# Designing a minibinder against a bacterial peroxiredoxin

The target is a bacterial thioredoxin-dependent peroxiredoxin.

Target sequence: MKNYAAATLGLCLVAFSTTQVAAASTPTVGSKAPEFTATSTAGPLSLSDLRGSWVVLYFYPKSFTPGCTAEAGSLRDGFESLRELKATVVGVSTDDLATQREFKEKLSLPFELIADPDERVVKLYGVEGWLGMARRRTFVIDPQGTLRAVIEDVDTRKHAEQVRELLQRLRAEAPPTP

Starting binder: DEMNELYKEFERLYKEAMEKNPNKDIKEEISEFYYFIVDVIPDPTEDEEEVIKILREGIKEMRKLIEEAQ

A model of the two together, with the target as the first chain:
């Protein structure tokens, strides 16, 4: 009855692997921003293709709503100031590509929009909201792909100013050590 | 006038939850949800049907959040 002790110990060592479903959460500041390739208003867009620029990756619930329109308009109106800081803007919502193209065109947005109807990028960044829409969150990613800040309290009408002030501070700081 | 009744019911649920729930963390979640729904409602003159759909779904989810808080 006790001859199984040695074999059981060997099997227990092999069985220490645990699979745990990680809770969806916002990526950690200082870590590499989660990589993706997604459908955008400019065709396939990979985050890794944006190396060399700061990336303002902003998530919004739904195109053509008042808050989302104001936020996009603020970023459009402040876009030149952000470009001067070597930043680019990419928007993300769960709208389909046709809707994202229409939104970009009607607002004359100088930046690209990701269509994420399967919520793949939304889930990757831990910004799932309700009713199949993303929460309003903005991620600031440095030219090396490191997540430097998350803006959770977005002011839709003054969002470009929020981002500009944050970028000015972050550009003066050394990137976090991995 | 279904849209107006839905607006009133959604606001009533929110106000009642904020007045009666003692838990700050639950009140913060309910408040975030309320303003999320308000933020995504389109212009009713352009898409009344979508407003009604969002409000119905919003009321259903609000009741669920309130029930789970108890």
């Amino acid at each position: 009855m006790k001859n199984y002790a040695a074999a059981t110990l060997g099997l227990c060592l092999v069985a220490f692997s645990t699979t745990q479903v990680a809770a969806a959460s916002t990526p950690t500041v200082g870590s590499k921003a989660p990589e993706f390739t997604a459908t955008s208003t400019a065709g396939p867009l990979s985050l890794s293709d944006l190396r060399g620029s700061w990336v303002v990756l902003y998530f919004y619930p739904k195109s053509f709503t008042p808050g989302c329109t104001a936020e996009a308009g603020s970023l459009r109106d402040g876009f030149e100031s952000l470009r001067e800081l070597k930043a680019t803007v990419v928007g993300v919502s769960t709208d389909d590509l046709a809707t994202q193209r229409e939104f970009k065109e009607k607002l004359s947005l100088p930046f690209e929009l990701i269509a994420d109807p399967d919520e793949r990028v939304v889930k990757l960044y831990g910004v799932e909201g309700w009713l199949g829409m993303a929460r309003r969150r903005t991620f600031v990613i440095d030219p090396q792909g490191t997540l430097r800040a998350v803006i959770e309290d977005v002011d839709t009408r003054k969002h470009a100013e929020q981002v500009r002030e944050l970028l000015q501070r972050l550009r003066a700081e050394a990137p976090p050590t991995p | 006038d279904e849209m107006n009744e839905l607006y009133k019911e959604f606001e009533r649920l929110y106000k009642e939850a904020m007045e009666k729930n003692p838990n700050k963390d639950i009140k913060e979640e309910i408040s975030e949800f309320y303003y999320f729904i308000v933020d995504v409602i389109p212009d009713p003159t352009e898409d009344e049907e979508e407003v009604i759909k969002i409000l119905r779904e919003g009321i259903k989810e609000m009741r669920k959040l309130i029930e789970e808080a108890q």

Every structure and every effect on binding described here is a computational prediction, not a measurement.

## Helices 2 and 3 against the target's loops

The first mutant combines I41->M in binder helix 2 with E57->D in helix 3. I41 grazes the target's P66, and E57 rests against the target's L131. The prediction places this mutant level with the starting design, which remains the incumbent, the best design so far. Both new residues keep the old contacts, suggesting that these positions tolerate modest changes in shape.

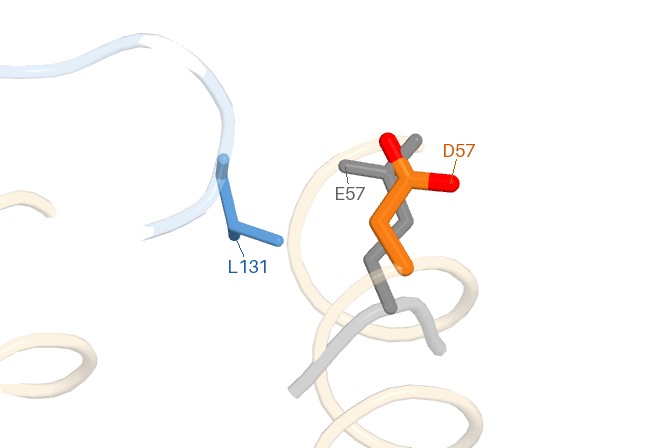
E57->D beside the target's L131, with the old side chain in gray, the new one in orange and target residues in blue. Only one of the repeated predictions is pictured each time, with dashes for its possible hydrogen bonds; the text counts only contacts that most of the models share.

The next mutant pairs F33->E with D39->E, both in helix 2. F33 lies against the target's W130, while D39 forms a salt bridge with the target's R136. Predicted binding falls far below the incumbent's, and the pair is dropped. The mutant cannot be placed reliably on the target, so there are no new contacts to read. Putting a charge where a ring met tryptophan could be costly, as could lengthening the salt-bridging residue, but the two effects cannot be separated.

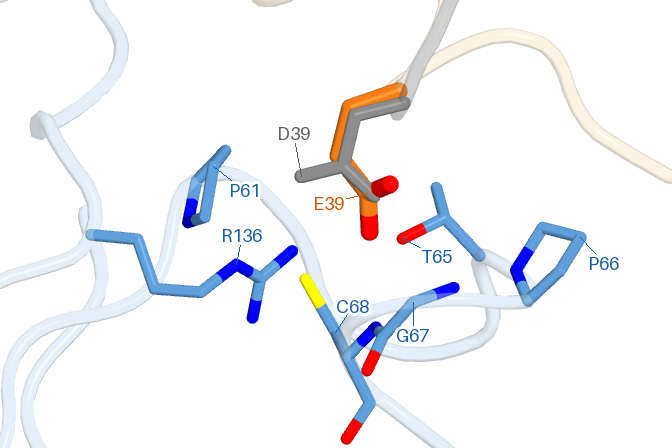
D39->E, with the mutant laid onto the earlier pose, near the target's P61, T65, P66, G67, C68 and R136.

V38->T and V40->I also arrive together in helix 2. V38 has no consistent partner on the target, whereas V40 sits against the target's P61 and M133. This mutant is expected to bind better and becomes the incumbent. T38 still makes no regular contact. I40 keeps both partners and adds the target's T65, while the binder's I37 loses L131. Isoleucine's extra carbon may fill the space more completely, though neither mutation is tested alone.

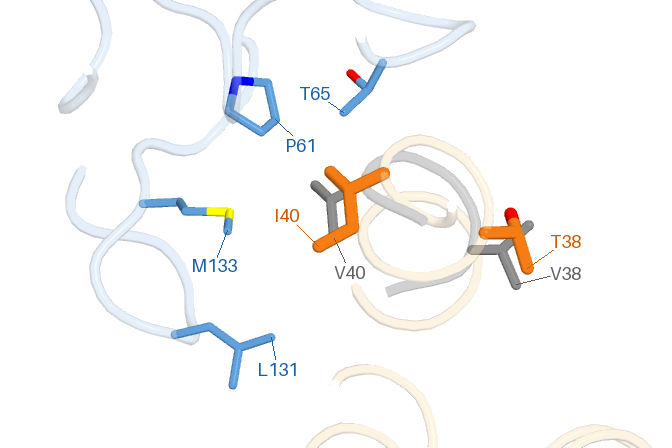
V40->I and V38->T, shown with the target's P61, T65, L131 and M133.

D39->G removes the side chain that pairs with the target's R136. The modelled binding is weaker than the incumbent's, so aspartate stays. G39 makes a backbone-to-backbone hydrogen bond with the target's G67, but the salt bridge is gone. The new bond apparently cannot replace the charge pair, and glycine's flexibility may also loosen the helix.

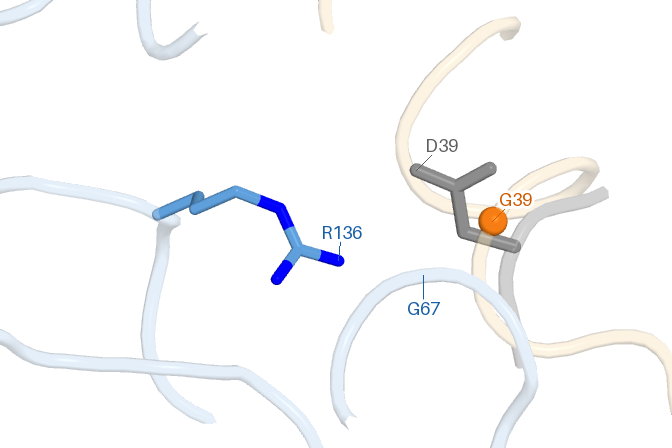
D39->G near the target's G67 and R136.

G58->A adds a methyl group in helix 3, where the glycine has no regular contact with the target. The prediction is an improvement, and A58 is carried forward. The alanine only brushes the target's L131, but the binder settles into a different position. Its F33 now reaches L131, and its F36 gains the target's G129 and A134. Meanwhile, salt bridges disappear from binder E29 to target R135, and from binder E32 to target R135 and R137. Alanine probably steadies the helix and favors a fit whose closer nonpolar packing outweighs those charge pairs.

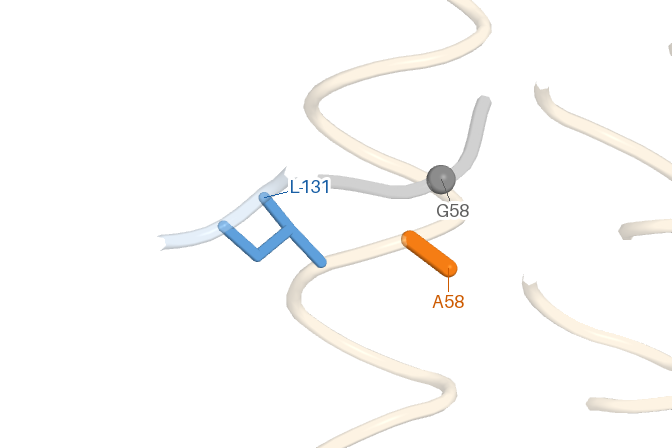
G58->A beside the target's L131.

## The connecting loop and the aromatic contacts

D43->G lies in the loop between binder helices 2 and 3, and its companion L65->M lies in helix 3. Neither old residue holds a lasting contact with the target. Together they are predicted to strengthen binding, and both join the incumbent. G43 lightly touches the target's P66, and M65 just reaches the target's W130. The binder's T45 now lies against P66 and hydrogen-bonds to the backbone of the target's F64, while binder E32 regains its salt bridge with R135. Glycine may let the loop bend toward the target, and methionine may offer a flexible nonpolar tip, but either could account for the gain.

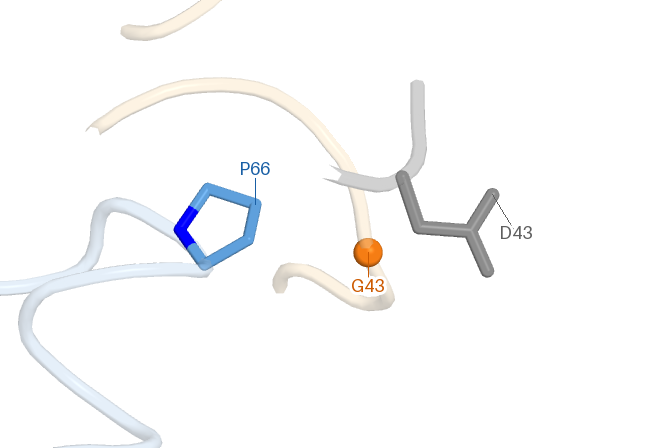
D43->G beside the target's P66.

F36->M replaces a helix 2 ring that touches the target's P61, G129, W130, M133, A134 and R135. Computed binding drops below the incumbent's, and F36 is retained. Methionine keeps only P61, W130 and M133. Backbone-mediated hydrogen bonds also vanish between binder D39, I40 and T45 and target R136, G67 and F64, respectively. The binder gains salt bridges from E29 to R135 and from E32 to R137, plus a contact from E61 to W130, without making up the loss. The broad, rigid ring seems to seat the helix in a way that a slender chain cannot.

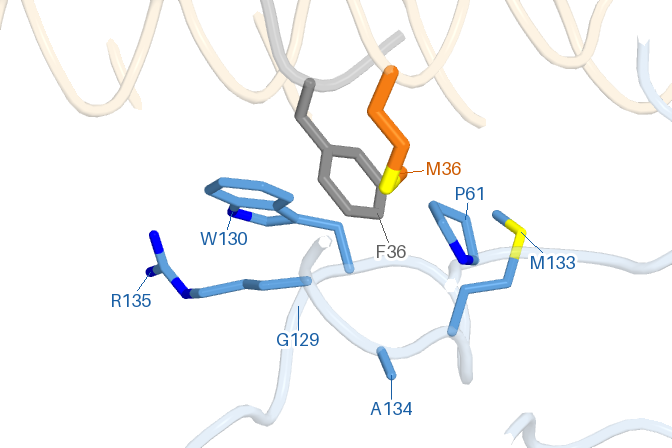
F36->M among the target's P61, G129, W130, M133, A134 and R135.

P44->F changes a binder loop residue that only skims the target's P66. The result is a large predicted loss of binding, and the mutation is discarded. No dependable bound arrangement emerges. Proline restricts its own backbone, so it may hold the loop in shape, and a bulky phenylalanine could also crowd the target. A residue can evidently matter much more than its direct contacts suggest.

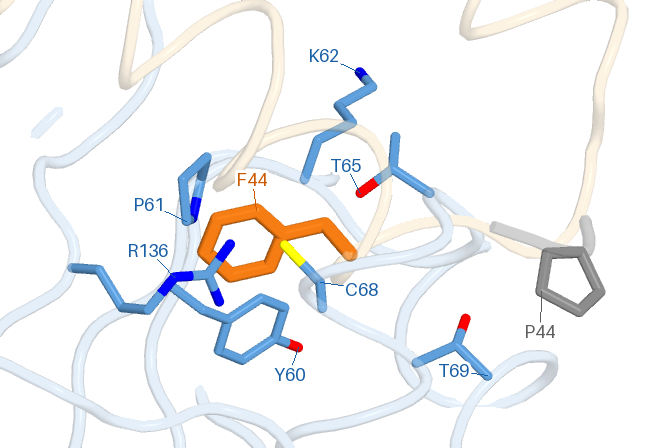
P44->F, with the mutant laid onto the earlier pose, near the target's Y60, P61, K62, T65, C68, T69 and R136.

M65->E puts a charge in helix 3 where methionine makes glancing contact with the target's W130. This mutant is expected to bind less well, so M65 stays. Glutamate finds no lasting partner on the target. A nonpolar side chain probably suits this spot better, whether by covering the edge of the tryptophan or by supporting the binder's own fold.

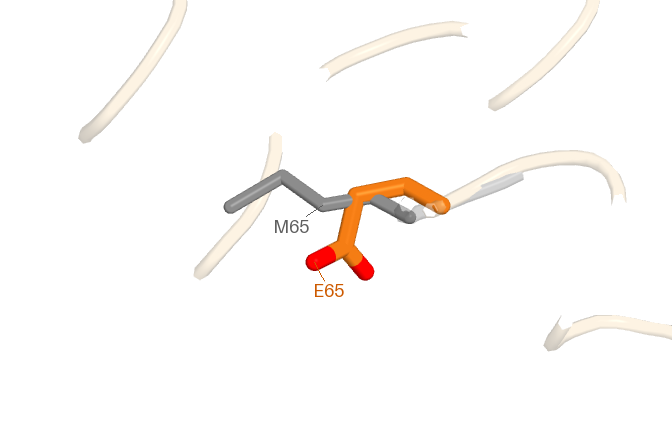
M65->E, with the old binder laid onto the new pose and no target residue close enough to be drawn.

F33->Y adds a hydroxyl to the binder ring that lies against the target's W130 and L131. The prediction puts it below the incumbent, which keeps F33. Tyrosine holds W130 but loses L131, and the binder's I54 loses the target's M133. The site may be closely matched to phenylalanine, with little room for a polar extension.

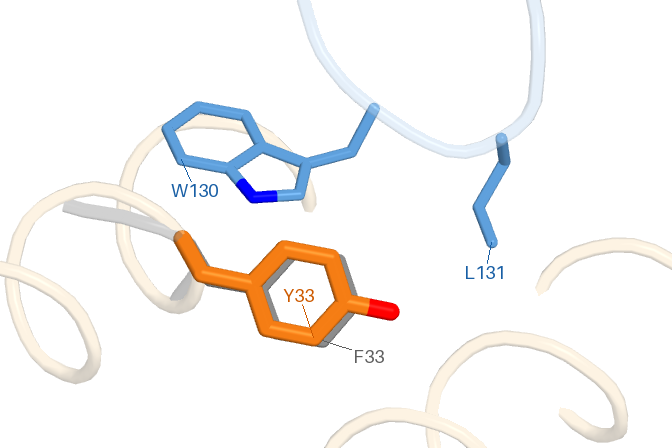
F33->Y beside the target's W130 and L131.

K24->E is combined with a repeat of F36->M. K24, in helix 2, has no regular target contact, while F36 spans the target's P61, G129, W130 and M133 through R135. The pair is a predicted step backward, and neither mutation is kept. E24 finds no partner, and M36 touches only P61 and W130. The gains and losses elsewhere match those of F36->M alone, so the missing ring is the likely cause, and the charge reversal does not rescue it.

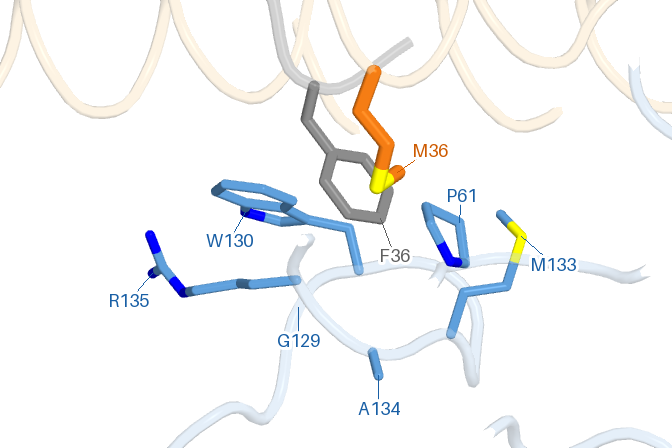
F36->M, from the mutant that also carries K24->E, among the target's P61, G129, W130, M133, A134 and R135.

## Helix 3 beside L131 and P66

E57->L makes the binder residue resting on the target's L131 nonpolar. The prediction shows neither gain nor loss, so the incumbent stands. L57 keeps the L131 contact, while binder I54 loses M133. Glutamate, aspartate and leucine all touch L131 from here, which suggests that this position has little chemical preference.

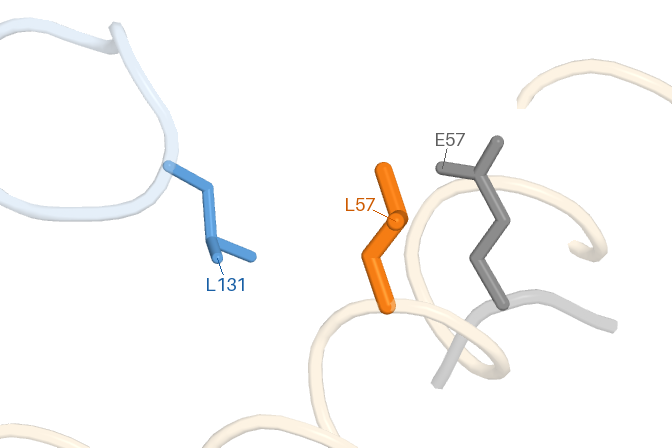
E57->L beside the target's L131.

V51->E lengthens a helix 3 side chain that just meets the target's P66. Modelled binding is about level with the incumbent's, and V51 remains. E51 lies more fully against P66, and the binder's P42 gains a contact there too. However, binder T45 loses both P66 and its hydrogen bond to F64, and the backbone-mediated bond between binder D39 and target R136 disappears. The gains and losses appear to cancel.

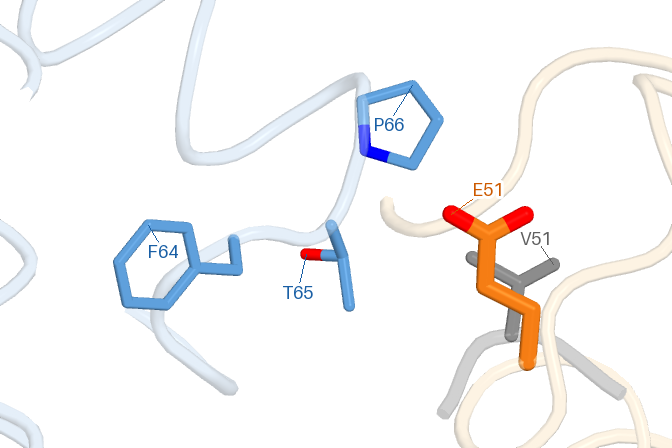
V51->E near the target's F64, T65 and P66.

## Helix 2 beside W130 and R135

F33->L swaps the binder ring touching the target's W130 and L131 for a smaller, branched side chain. It is predicted to weaken binding and is set aside. Leucine keeps only W130, and the binder moves on the target. Binder E29 gains W130 and a salt bridge with R135, and binder E32 leans against R135, but F36 loses G129, A134 and R135. Like tyrosine, leucine fails to keep L131, so phenylalanine's particular shape probably matters as well as its nonpolar character.

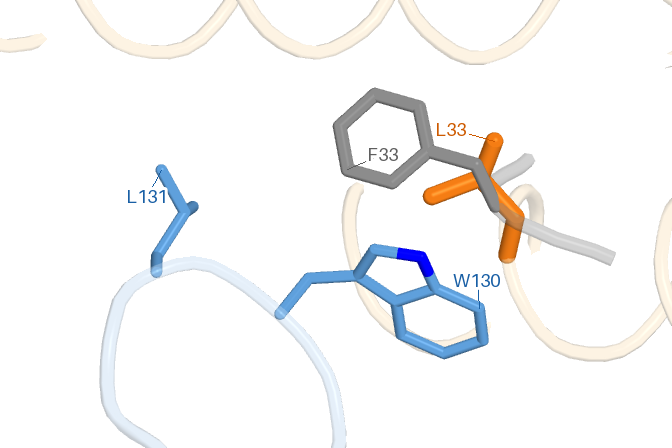
F33->L beside the target's W130 and L131.

E32->D shortens a helix 2 residue that lies against the target's W130 and forms a salt bridge with the target's R135. This mutant is expected to bind better and becomes the incumbent. D32 keeps the salt bridge and now hydrogen-bonds to W130. Binder E29 also gains W130, while I54 loses M133 and E57 loses L131. The shorter chain seems to place its carboxylate where it can serve both tryptophan and arginine.

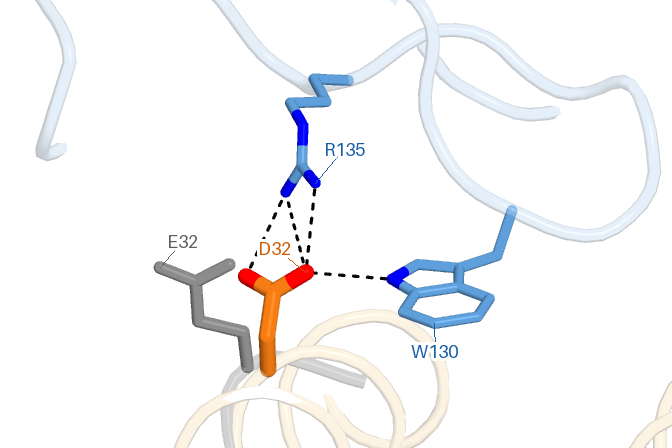
E32->D with the target's W130 and R135.

## The whole interface

The best design carries E32->D, V38->T, V40->I, D43->G, G58->A and L65->M. It is predicted to bind far better than the starting design, with a confidently modelled interface.

Final binder: DEMNELYKEFERLYKEAMEKNPNKDIKEEISDFYYFITDIIPGPTEDEEEVIKILREAIKEMRKMIEEAQ

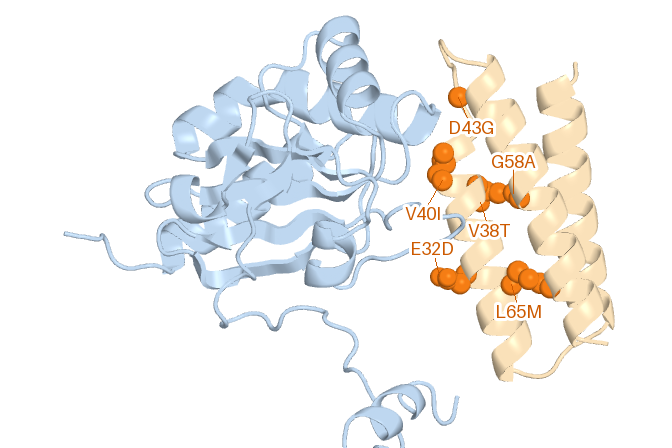
The final complex, with the target in pale blue, the binder in pale orange and side chains that differ from the start as orange spheres.

The predictions favor a nonpolar center on binder helix 2. Phenylalanine at 36 spans the target's P61, G129, W130 and M133 through R135, and phenylalanine at 33 bridges W130 and L131. Isoleucine at 40, though introduced alongside another mutation, fits against P61, T65 and M133, and its backbone bonds to G67. Short acidic residues flank this center, with aspartate at 32 engaging W130 and R135, and aspartate at 39 pairing with R136.

In the binder's loop, the predictions favor proline at 44, between a glycine at 43 and the T45 that meets the target's F64 and P66. In helix 3, they favor alanine over glycine at 58, and methionine over glutamate at 65 beside W130. The binder's E50 and I54 meet the target's K62, and its E61 meets L131, but these positions are untested. Binder positions 41, 51 and 57 tolerate the substitutions tried, without predicted benefit.

The changes to avoid, by these predictions, are replacing F33 or F36, even with similar side chains, removing the acid at 39, putting a bulky ring at 44 and placing an acid at 65. Extra salt bridges around the target's R135 and R137 do not appear to repay a loss of aromatic packing.